# Reading a nanobody interface through its substitutions

The starting design is a 113-residue nanobody (VHH) set against a nitroreductase family deazaflavin-dependent oxidoreductase from an Anaerolineales bacterium.

Target sequence: MEQQLDEGLKQDRTIDITTIGRTTGAKRRIEIWFFNIDGRIYITGSPGTRGWYANMLANPKITFHLKCTVRGDIPGRAYPVTDTKERQRVLLAIFDELDGDRDLDMWITRSPLVEVDPCMDKVEIC

Starting nanobody: DVQLQASGGGSVQAGGSLRLSCVASQNLSSAYALGWYRQVPGSQRERVALILRDFTSYAGSVEGRFTISRDNAKNSIYLQMNNLKPEDSAVYYCRAKGKKTYWGQGTQVTVSS

Modelled complex:
Amino acid sequence: MEQQLDEGLKQDRTIDITTIGRTTGAKRRIEIWFFNIDGRIYITGSPGTRGWYANMLANPKITFHLKCTVRGDIPGRAYPVTDTKERQRVLLAIFDELDGDRDLDMWITRSPLVEVDPCMDKVEIC
Amino acid sequence: DVQLQASGGGSVQAGGSLRLSCVASQNLSSAYALGWYRQVPGSQRERVALILRDFTSYAGSVEGRFTISRDNAKNSIYLQMNNLKPEDSAVYYCRAKGKKTYWGQGTQVTVSS
């Protein structure tokens, strides 16, 4: 189970996540892409206001719902990536995996970006 | 269009070293990502090493053993592979990515135990 979930985190892209609504406290489940960059898990979106990002800033507890290579739910915590050099490194690595032409500098300065720590070993921390 | 020619592969015993080269037909300054991927038959290509503008990035399985570098005057990128292991056996492809993505033809690396 843990090894199979780890393989899903290495291979999959499309996932559902559950966040906790900033205002209501209600669970919010959405489909989104995640990116495994050298073993670390990231979620990003185009520049602009994103409800999932606002929810994660207010409450960093989330759930990953793997649904492609493997099915399973993994609790996790979201940590905003705000350092400009770290944002550049991660976003360029993400763009390397994606097709299409993007405004790289706009994304580096203005995209929402979080690192997610999947809590596979320590439920208490989540 | 940019053409990429990879070379330097071959057979080597475990613990050995190889140096891969990739020469581009024209300047690579517009690419934001230059690097190497590898593929074993039946699997997806996996990222090995990248130059991302001012940063380098390595797959965890090769970190500390492989070193990527570039020579802009020669339109080339290189991969120095040290302490090779049988699981490093694959076809290695160089890649340049900017507005378009260009792949080299690949070079075989075979590491025997």

Residues are numbered sequentially along each chain, not by an antibody scheme. All structures and binding effects here are computed, and only experiments could confirm them.

The nanobody lies across a target helix running from Q88 to E97. In CDR2, L52 rests against target L92 and A93, while R53 forms a salt bridge with target D105. In CDR3, R95 and K97 gather around target D96, and in CDR1, Y32 meets target F95 and L104. The framework joins in, with Y37 hydrogen-bonded to target D96 and R47 paired with target D38.

Each trial modifies the baseline, meaning the best design so far.

## Trial 1: R95→K

What happens when this CDR3 arginine becomes a lysine? Predicted affinity increases. Like arginine, lysine forms a salt bridge with target D96 and a hydrogen bond to its backbone, so the acid keeps a positive partner. Nearby, binder K97 comes to rest against target F95 but loses its hydrogen bonds to the backbone of F95 and D96. These contacts do not clearly explain the gain. K95 enters the baseline.

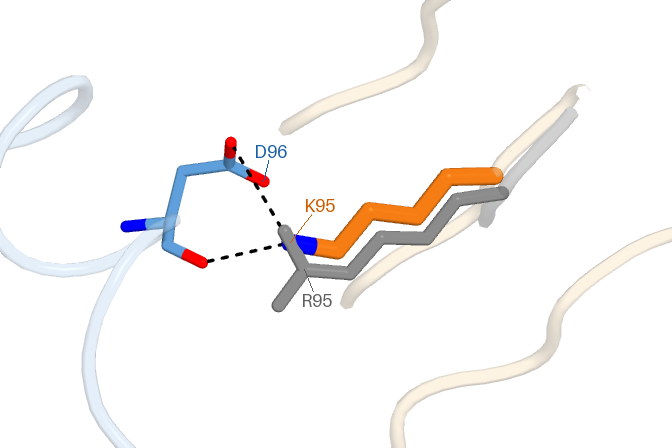
R95→K beside target D96, with the old side chain gray, the new one orange and target residues blue. Only one of the repeated predictions is pictured each time, with dashes for its possible hydrogen bonds; the text follows the consensus of the predictions, so the two can differ.

## Trial 2: K97→V + K99→H

How does the design respond to valine and histidine in place of two CDR3 lysines? Predicted affinity decreases sharply, and the nanobody has no reliable placement. Binder K97 had lain against target F95 and D96 and hydrogen-bonded to the L98 backbone, while K99 met target D101. Losing long, positive side chains beside an acidic loop is a plausible cause, though their shares cannot be separated. Both lysines stay.

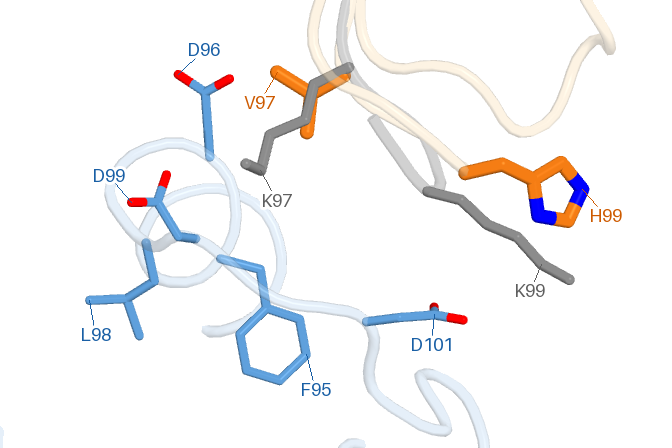
K97→V + K99→H overlaid on the baseline pose, near target F95, D96, L98, D99 and D101.

## Trial 3: S30→G

Does removing a CDR1 side chain make a difference? Predicted affinity is essentially unchanged. Neither serine nor glycine makes lasting contact with the target. A salt bridge appears elsewhere, between binder R47 and target E97, without a net benefit. The baseline keeps S30.

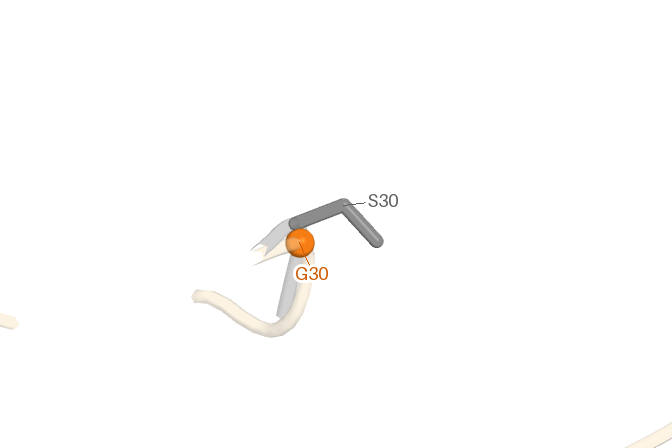
S30→G, with no target residue near enough to be drawn.

## Trial 4: F55→W

What does a larger aromatic ring do here in CDR2? It decreases predicted affinity. Phenylalanine lies against target K85, Q88 and R89, whereas tryptophan keeps only R89. The bigger ring probably fits this surface less well, and F55 remains.

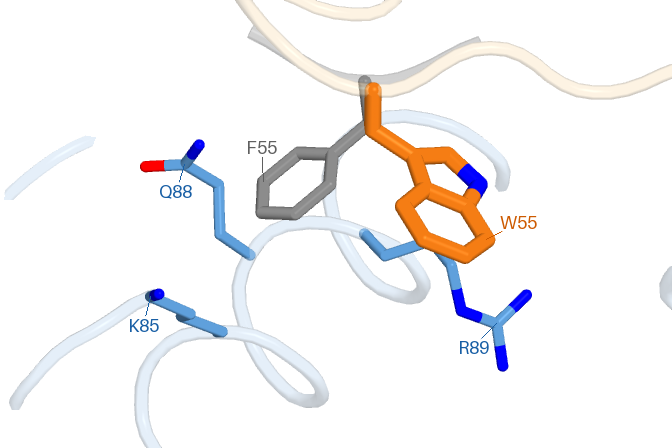
F55→W with target K85, Q88 and R89.

## Trial 5: L50→V + L52→W + R53→Q

What follows when two CDR2 leucines change size and an arginine loses its charge? There is a large decrease in predicted affinity, and the binding position becomes uncertain. Binder L50 had rested on target D96, L52 on target L92 and A93, and R53 had touched target L92 while pairing with D105. Altered fit and lost charge could both contribute. None of the three is kept.

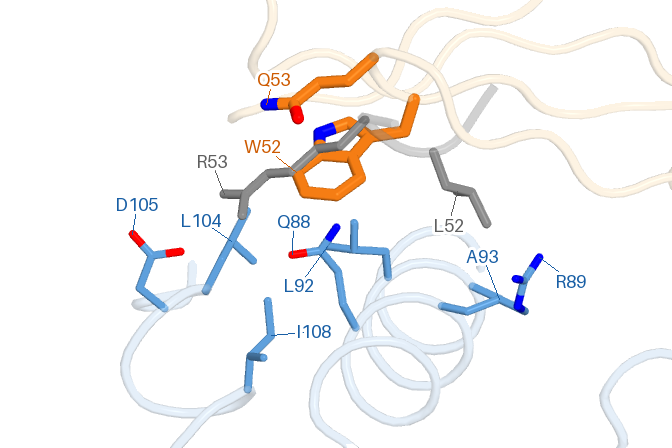
L52→W and R53→Q overlaid on the baseline pose, near target L92, A93, L104 and D105.

## Trial 6: L52→R + R53→K + Y58→K

How does CDR2 fare with basic residues at all three positions? Predicted affinity increases greatly, and the nanobody shifts on the target. Where leucine met target L92 and A93, R52 lies along L92 and L104 and forms a salt bridge with D105. Binder K53 keeps its predecessor's bridge to D105 but leaves L92. Position 58 only grazes target D38, before and after.

In the new pose, binder L50 and F55 reach target L92 and binder Y37 leans on target D96, while Y32 loses its hold on target L92 and F95. Added positive charge may suit this acidic surface, but the repositioning could matter as much. All three substitutions enter the baseline, with no way to credit one alone.

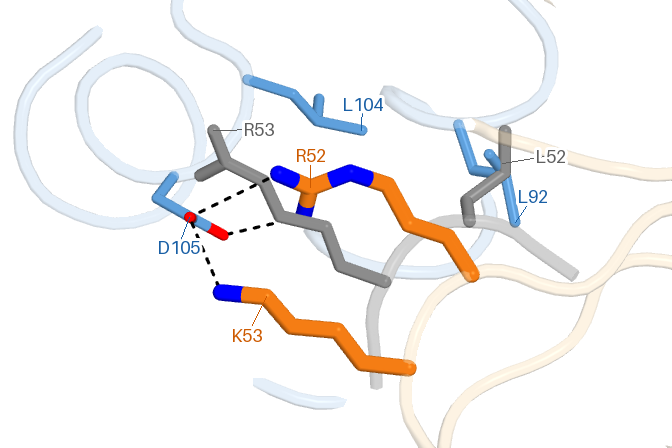
L52→R and R53→K with target L92, L104 and D105, the old binder overlaid on the new pose.

## Trial 7: A33→I + S57→Y

What comes of enlarging a small residue in each of CDR1 and CDR2? An increase in predicted affinity. Alanine scarcely reached target L92, but isoleucine nestles against L92 and F95, a natural hydrophobic match. Serine had touched target R89 and L92 and hydrogen-bonded to the R89 backbone. Tyrosine instead spans target R89 and A93 on the helix and I37 on a strand.

Binder R47 also switches from target D38 to D96 and E97, and the backbone of binder G60 hydrogen-bonds to target D38. Fuller coverage of nonpolar surface probably helps. Both substitutions are carried forward.

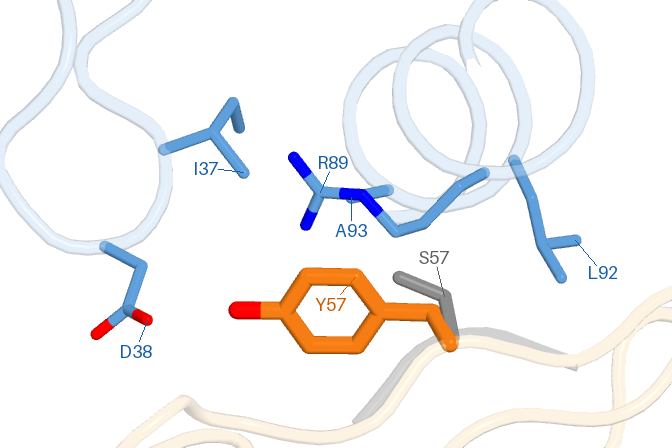
S57→Y among target I37, D38, R89, L92 and A93.

## Trial 8: F55→S

What if a small polar residue replaces this CDR2 ring? Predicted affinity holds about level. Phenylalanine now sits against target Q88, L92 and I108, all of which serine hardly reaches. These contacts therefore seem to add little net value in this pose. With no gain, F55 stays.

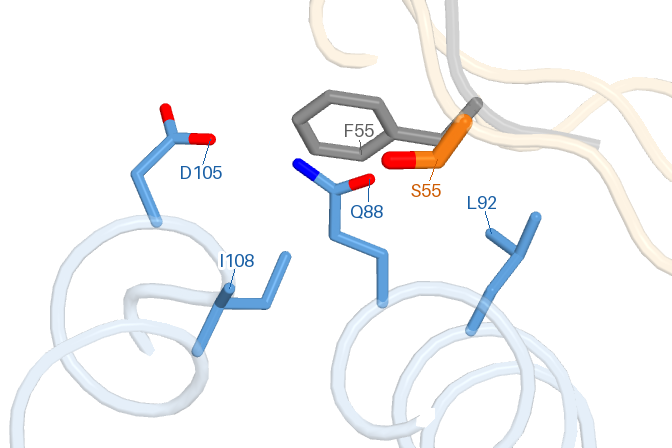
F55→S with target Q88, L92, D105 and I108.

## Trial 9: I33→V + R52→A + Y57→G

Where does shortening three contacting side chains lead? Predicted affinity decreases. Binder V33 keeps target F95 but loses L92. A52 gives up the bridge to target D105 and only brushes L92 and L104, and G57 abandons tyrosine's close fit with target I37, R89 and A93.

Other contacts rearrange: the backbone of binder T56 gains a hydrogen bond to target Q88, while G60 and K97 lose theirs to target D38 and L98. Reduced coverage is a likely cause of the decrease, and the baseline stands.

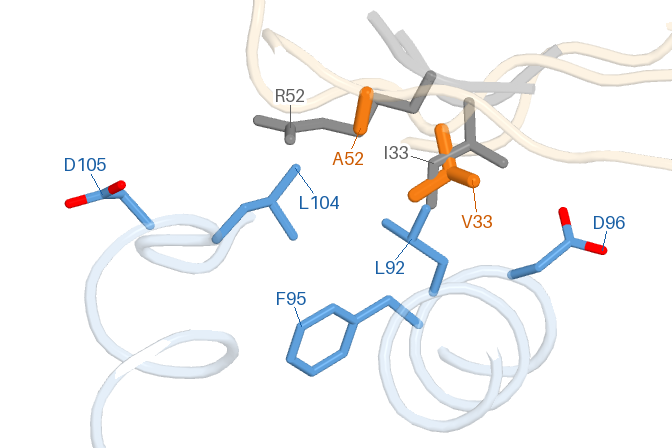
I33→V and R52→A with target L92, F95, D96, L104 and D105.

## Trial 10: L50→P + F55→L + K97→M

What is the effect of proline and leucine in CDR2 with methionine in CDR3? Predicted affinity decreases steeply, and no dependable pose emerges. Binder L50 had covered target L92, A93 and D96, F55 had met target Q88, L92 and I108, and K97 had engaged target D96 and L98. Proline may distort the backbone, and methionine removes a charge beside acidic residues, but neither explanation is tested alone. The set is discarded.

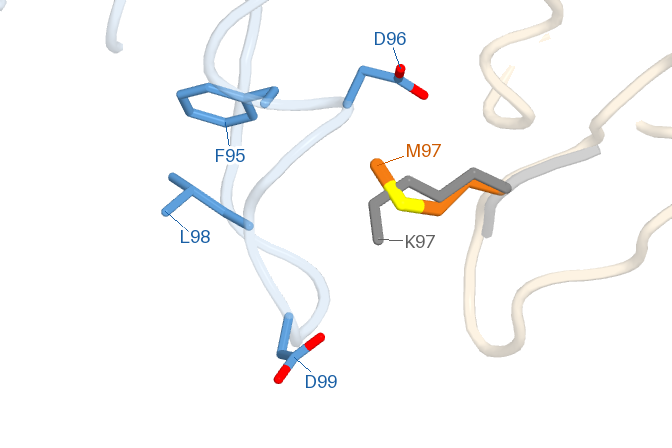
K97→M overlaid on the baseline pose, near target F95, D96, L98 and D99.

## Trial 11: R52→V

How much changes when valine replaces this CDR2 arginine? Very little, as far as predicted affinity goes. Valine keeps target L92 but loses L104 and the salt bridge to D105. Binder F55 gains contact with target D105 and Y57 with target L92, while K95 loses its hydrogen bond to the target D96 backbone.

The bridge from position 52 thus appears dispensable, perhaps because binder K53 also pairs with that acid. The baseline retains R52.

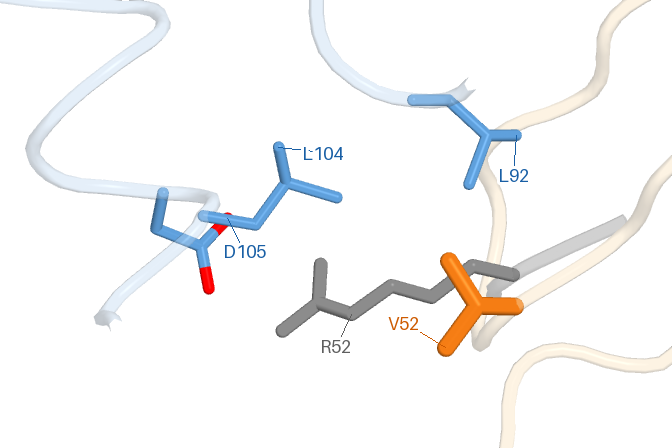
R52→V with target L92, L104 and D105.

## Trial 12: Y57→G

What does glycine at this CDR2 position do on its own? It brings a large decrease in predicted affinity. Tyrosine's fit against target I37, R89 and A93 gives way to glancing contact with R89 and L92. Binder R47 returns from target D96 to D38, and binder G60 loses its hydrogen bond to target D38.

This single substitution shows that Y57 matters, probably through both its own contacts and the arrangement it supports. The contacts do not explain why trial 9, which includes the same substitution, suffers less. Y57 stays.

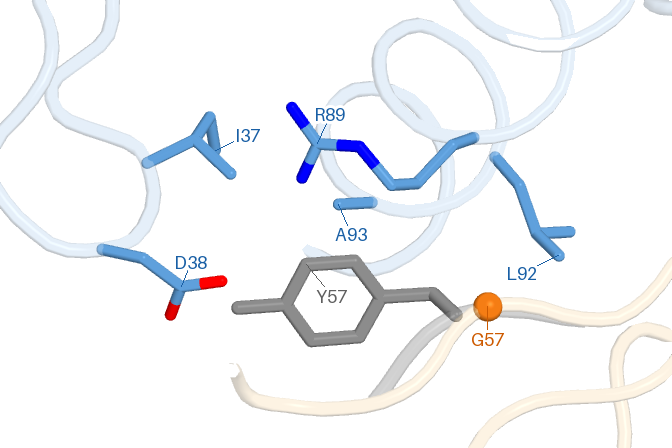
Y57→G with target I37, D38, R89, L92 and A93.

## Trial 13: L50→V + Y57→K + G98→T

How do valine and lysine in CDR2 combine with threonine in CDR3? Predicted affinity decreases markedly, leaving the pose unresolved. The substitutions shorten the binder leucine that covers target L92, A93 and D96, and put a positive charge where tyrosine meets target I37, R89 and A93. Repulsion from R89 is possible. Binder G98 had only skimmed target G100, but threonine could constrain its loop. The baseline is unchanged.

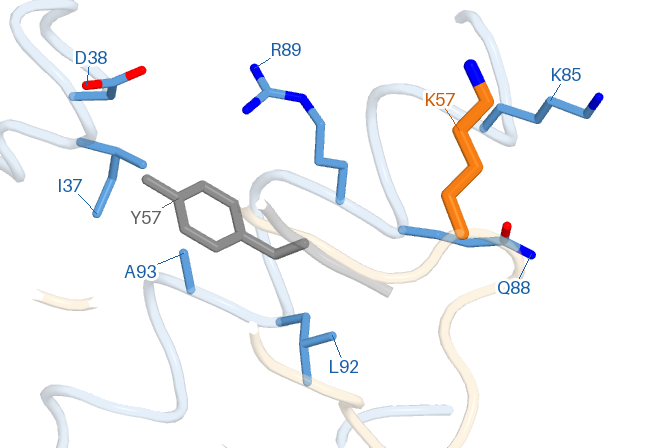
Y57→K overlaid on the baseline pose, near target I37, D38, R89, L92 and A93.

## Trial 14: R52→Y + Y57→S + K95→R

What happens when position 52 takes a tyrosine while 57 and 95 return to their starting residues? The decrease in predicted affinity is large. Binder Y52 touches target L92, L104 and D105 but cannot form a salt bridge. S57 regains its hydrogen bond to the target R89 backbone while giving up I37 and A93. R95 keeps the bridge to target D96 without the backbone hydrogen bond.

Binder R47 also leaves target D96 and E97 for D38. Given trial 12, losing the ring at 57 is a likely contributor. None of these is adopted.

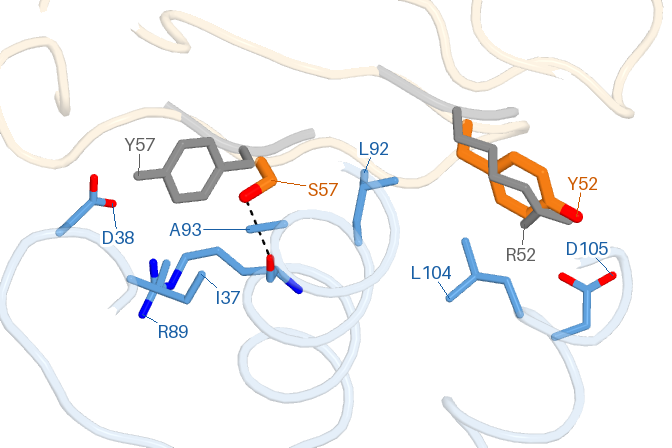
Y57→S and R52→Y with target I37, R89, L92, A93, L104 and D105.

## Trial 15: I33→S + Y57→I

What results from serine in CDR1 and isoleucine in CDR2? Predicted affinity decreases. Binder S33 loses target F95 and hardly reaches L92. I57 still covers target R89 and A93 but misses I37, and binder G60 again loses its hydrogen bond to target D38. An aliphatic side chain seems to do only part of tyrosine's job, although the serine may share the cost. I33 and Y57 remain.

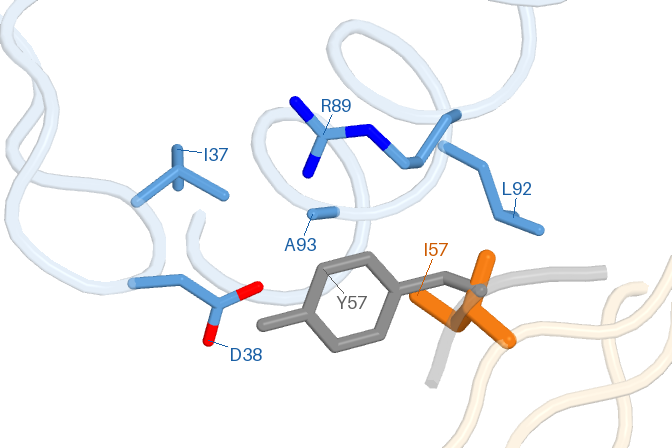
Y57→I with target I37, D38, R89, L92 and A93.

## Trial 16: I33→M

How does a longer, unbranched hydrophobic residue fare at this CDR1 site? Here predicted affinity decreases. Methionine keeps target L92 and F95 and extends to D96, but binder K95 loses its hydrogen bond to the target D96 backbone. The longer chain may disturb that polar site, or pay a price for its flexibility. Touching more of the target is no guarantee of benefit, and I33 stays.

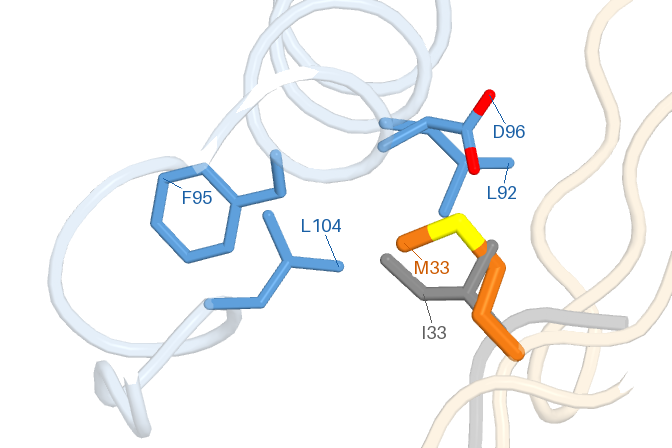
I33→M with target L92, F95, D96 and L104.

## Trial 17: L50→E + F55→Y + Y57→G

What do an acid, an added hydroxyl and a glycine do together in CDR2? Predicted affinity decreases heavily, and the complex cannot be placed with confidence. Glutamate replaces the binder leucine beside target L92, A93 and D96, where it could be repelled by D96. Y55 adds a polar group near target Q88, L92 and I108. Since Y57→G is already very costly alone, the other effects remain uncertain. The baseline holds.

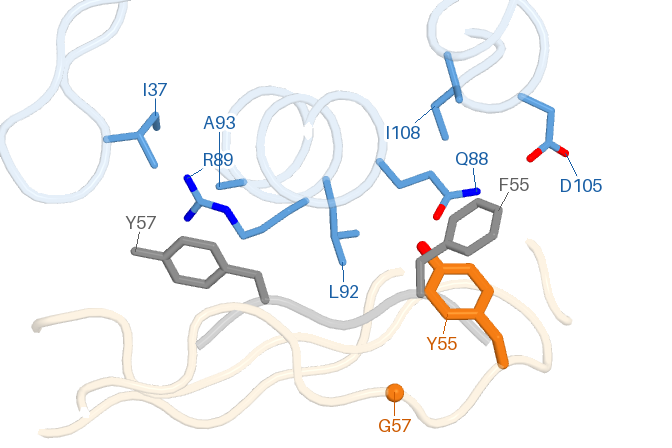
F55→Y and Y57→G overlaid on the baseline pose, near target I37, Q88, R89, L92, A93 and I108.

## Trial 18: L50→K + F55→H + Y57→F

What about lysine, histidine and phenylalanine at the same CDR2 positions? A large decrease in predicted affinity follows, with no trustworthy pose. Lysine brings charge to where binder L50 covers nonpolar target L92 and A93, which may outweigh any attraction to D96. H55 makes the ring near target I108 more polar, and F57 removes the hydroxyl from the ring that meets target I37, R89 and A93. The cause cannot be isolated, and none is kept.

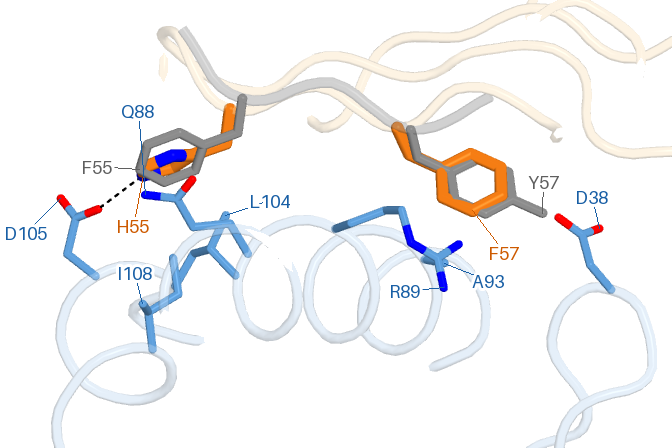
Y57→F and F55→H with target D38, Q88, R89, A93, D105 and I108.

## The resulting design

The best design is the baseline from trial 7, carrying A33→I + L52→R + R53→K + S57→Y + Y58→K + R95→K. Its predicted affinity is far higher than at the start, and its interface is modelled with confidence.

Final nanobody: DVQLQASGGGSVQAGGSLRLSCVASQNLSSAYILGWYRQVPGSQRERVALIRKDFTYKAGSVEGRFTISRDNAKNSIYLQMNNLKPEDSAVYYCKAKGKKTYWGQGTQVTVSS

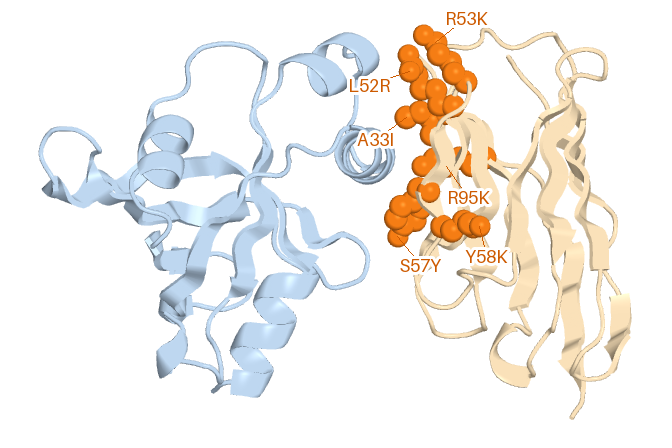
The whole final complex, with the target pale blue, the binder pale orange and side chains that differ from the start as orange spheres.

## What this target wants from a binder

The predictions favor close coverage of the helix around target L92, A93 and F95. Binder Y57 has the clearest support, reaching from that helix to target I37. Position 33 favors a compact, branched hydrophobic residue, with isoleucine preferred to methionine. Leucine looks the prudent choice at 50: every variant replacing it loses its pose, though each carries other substitutions too.

Around that patch, the predictions favor positive side chains facing the target's acids. Binder K95, preferred to arginine, joins R47 at target D96, R47 also reaches target E97, and K53 pairs with target D105. Binder K97 and K99 lie toward the acidic loop and are worth keeping, although their evidence comes only from combined substitutions.

There is some freedom elsewhere, since binder position 52 accepts valine, 55 accepts serine and 30 accepts glycine. The predictions argue against stripping the ring from 57, lengthening 33, placing tryptophan at 55 (tested only in the earlier pose), and combinations that disturb L50 or remove the charge at 97.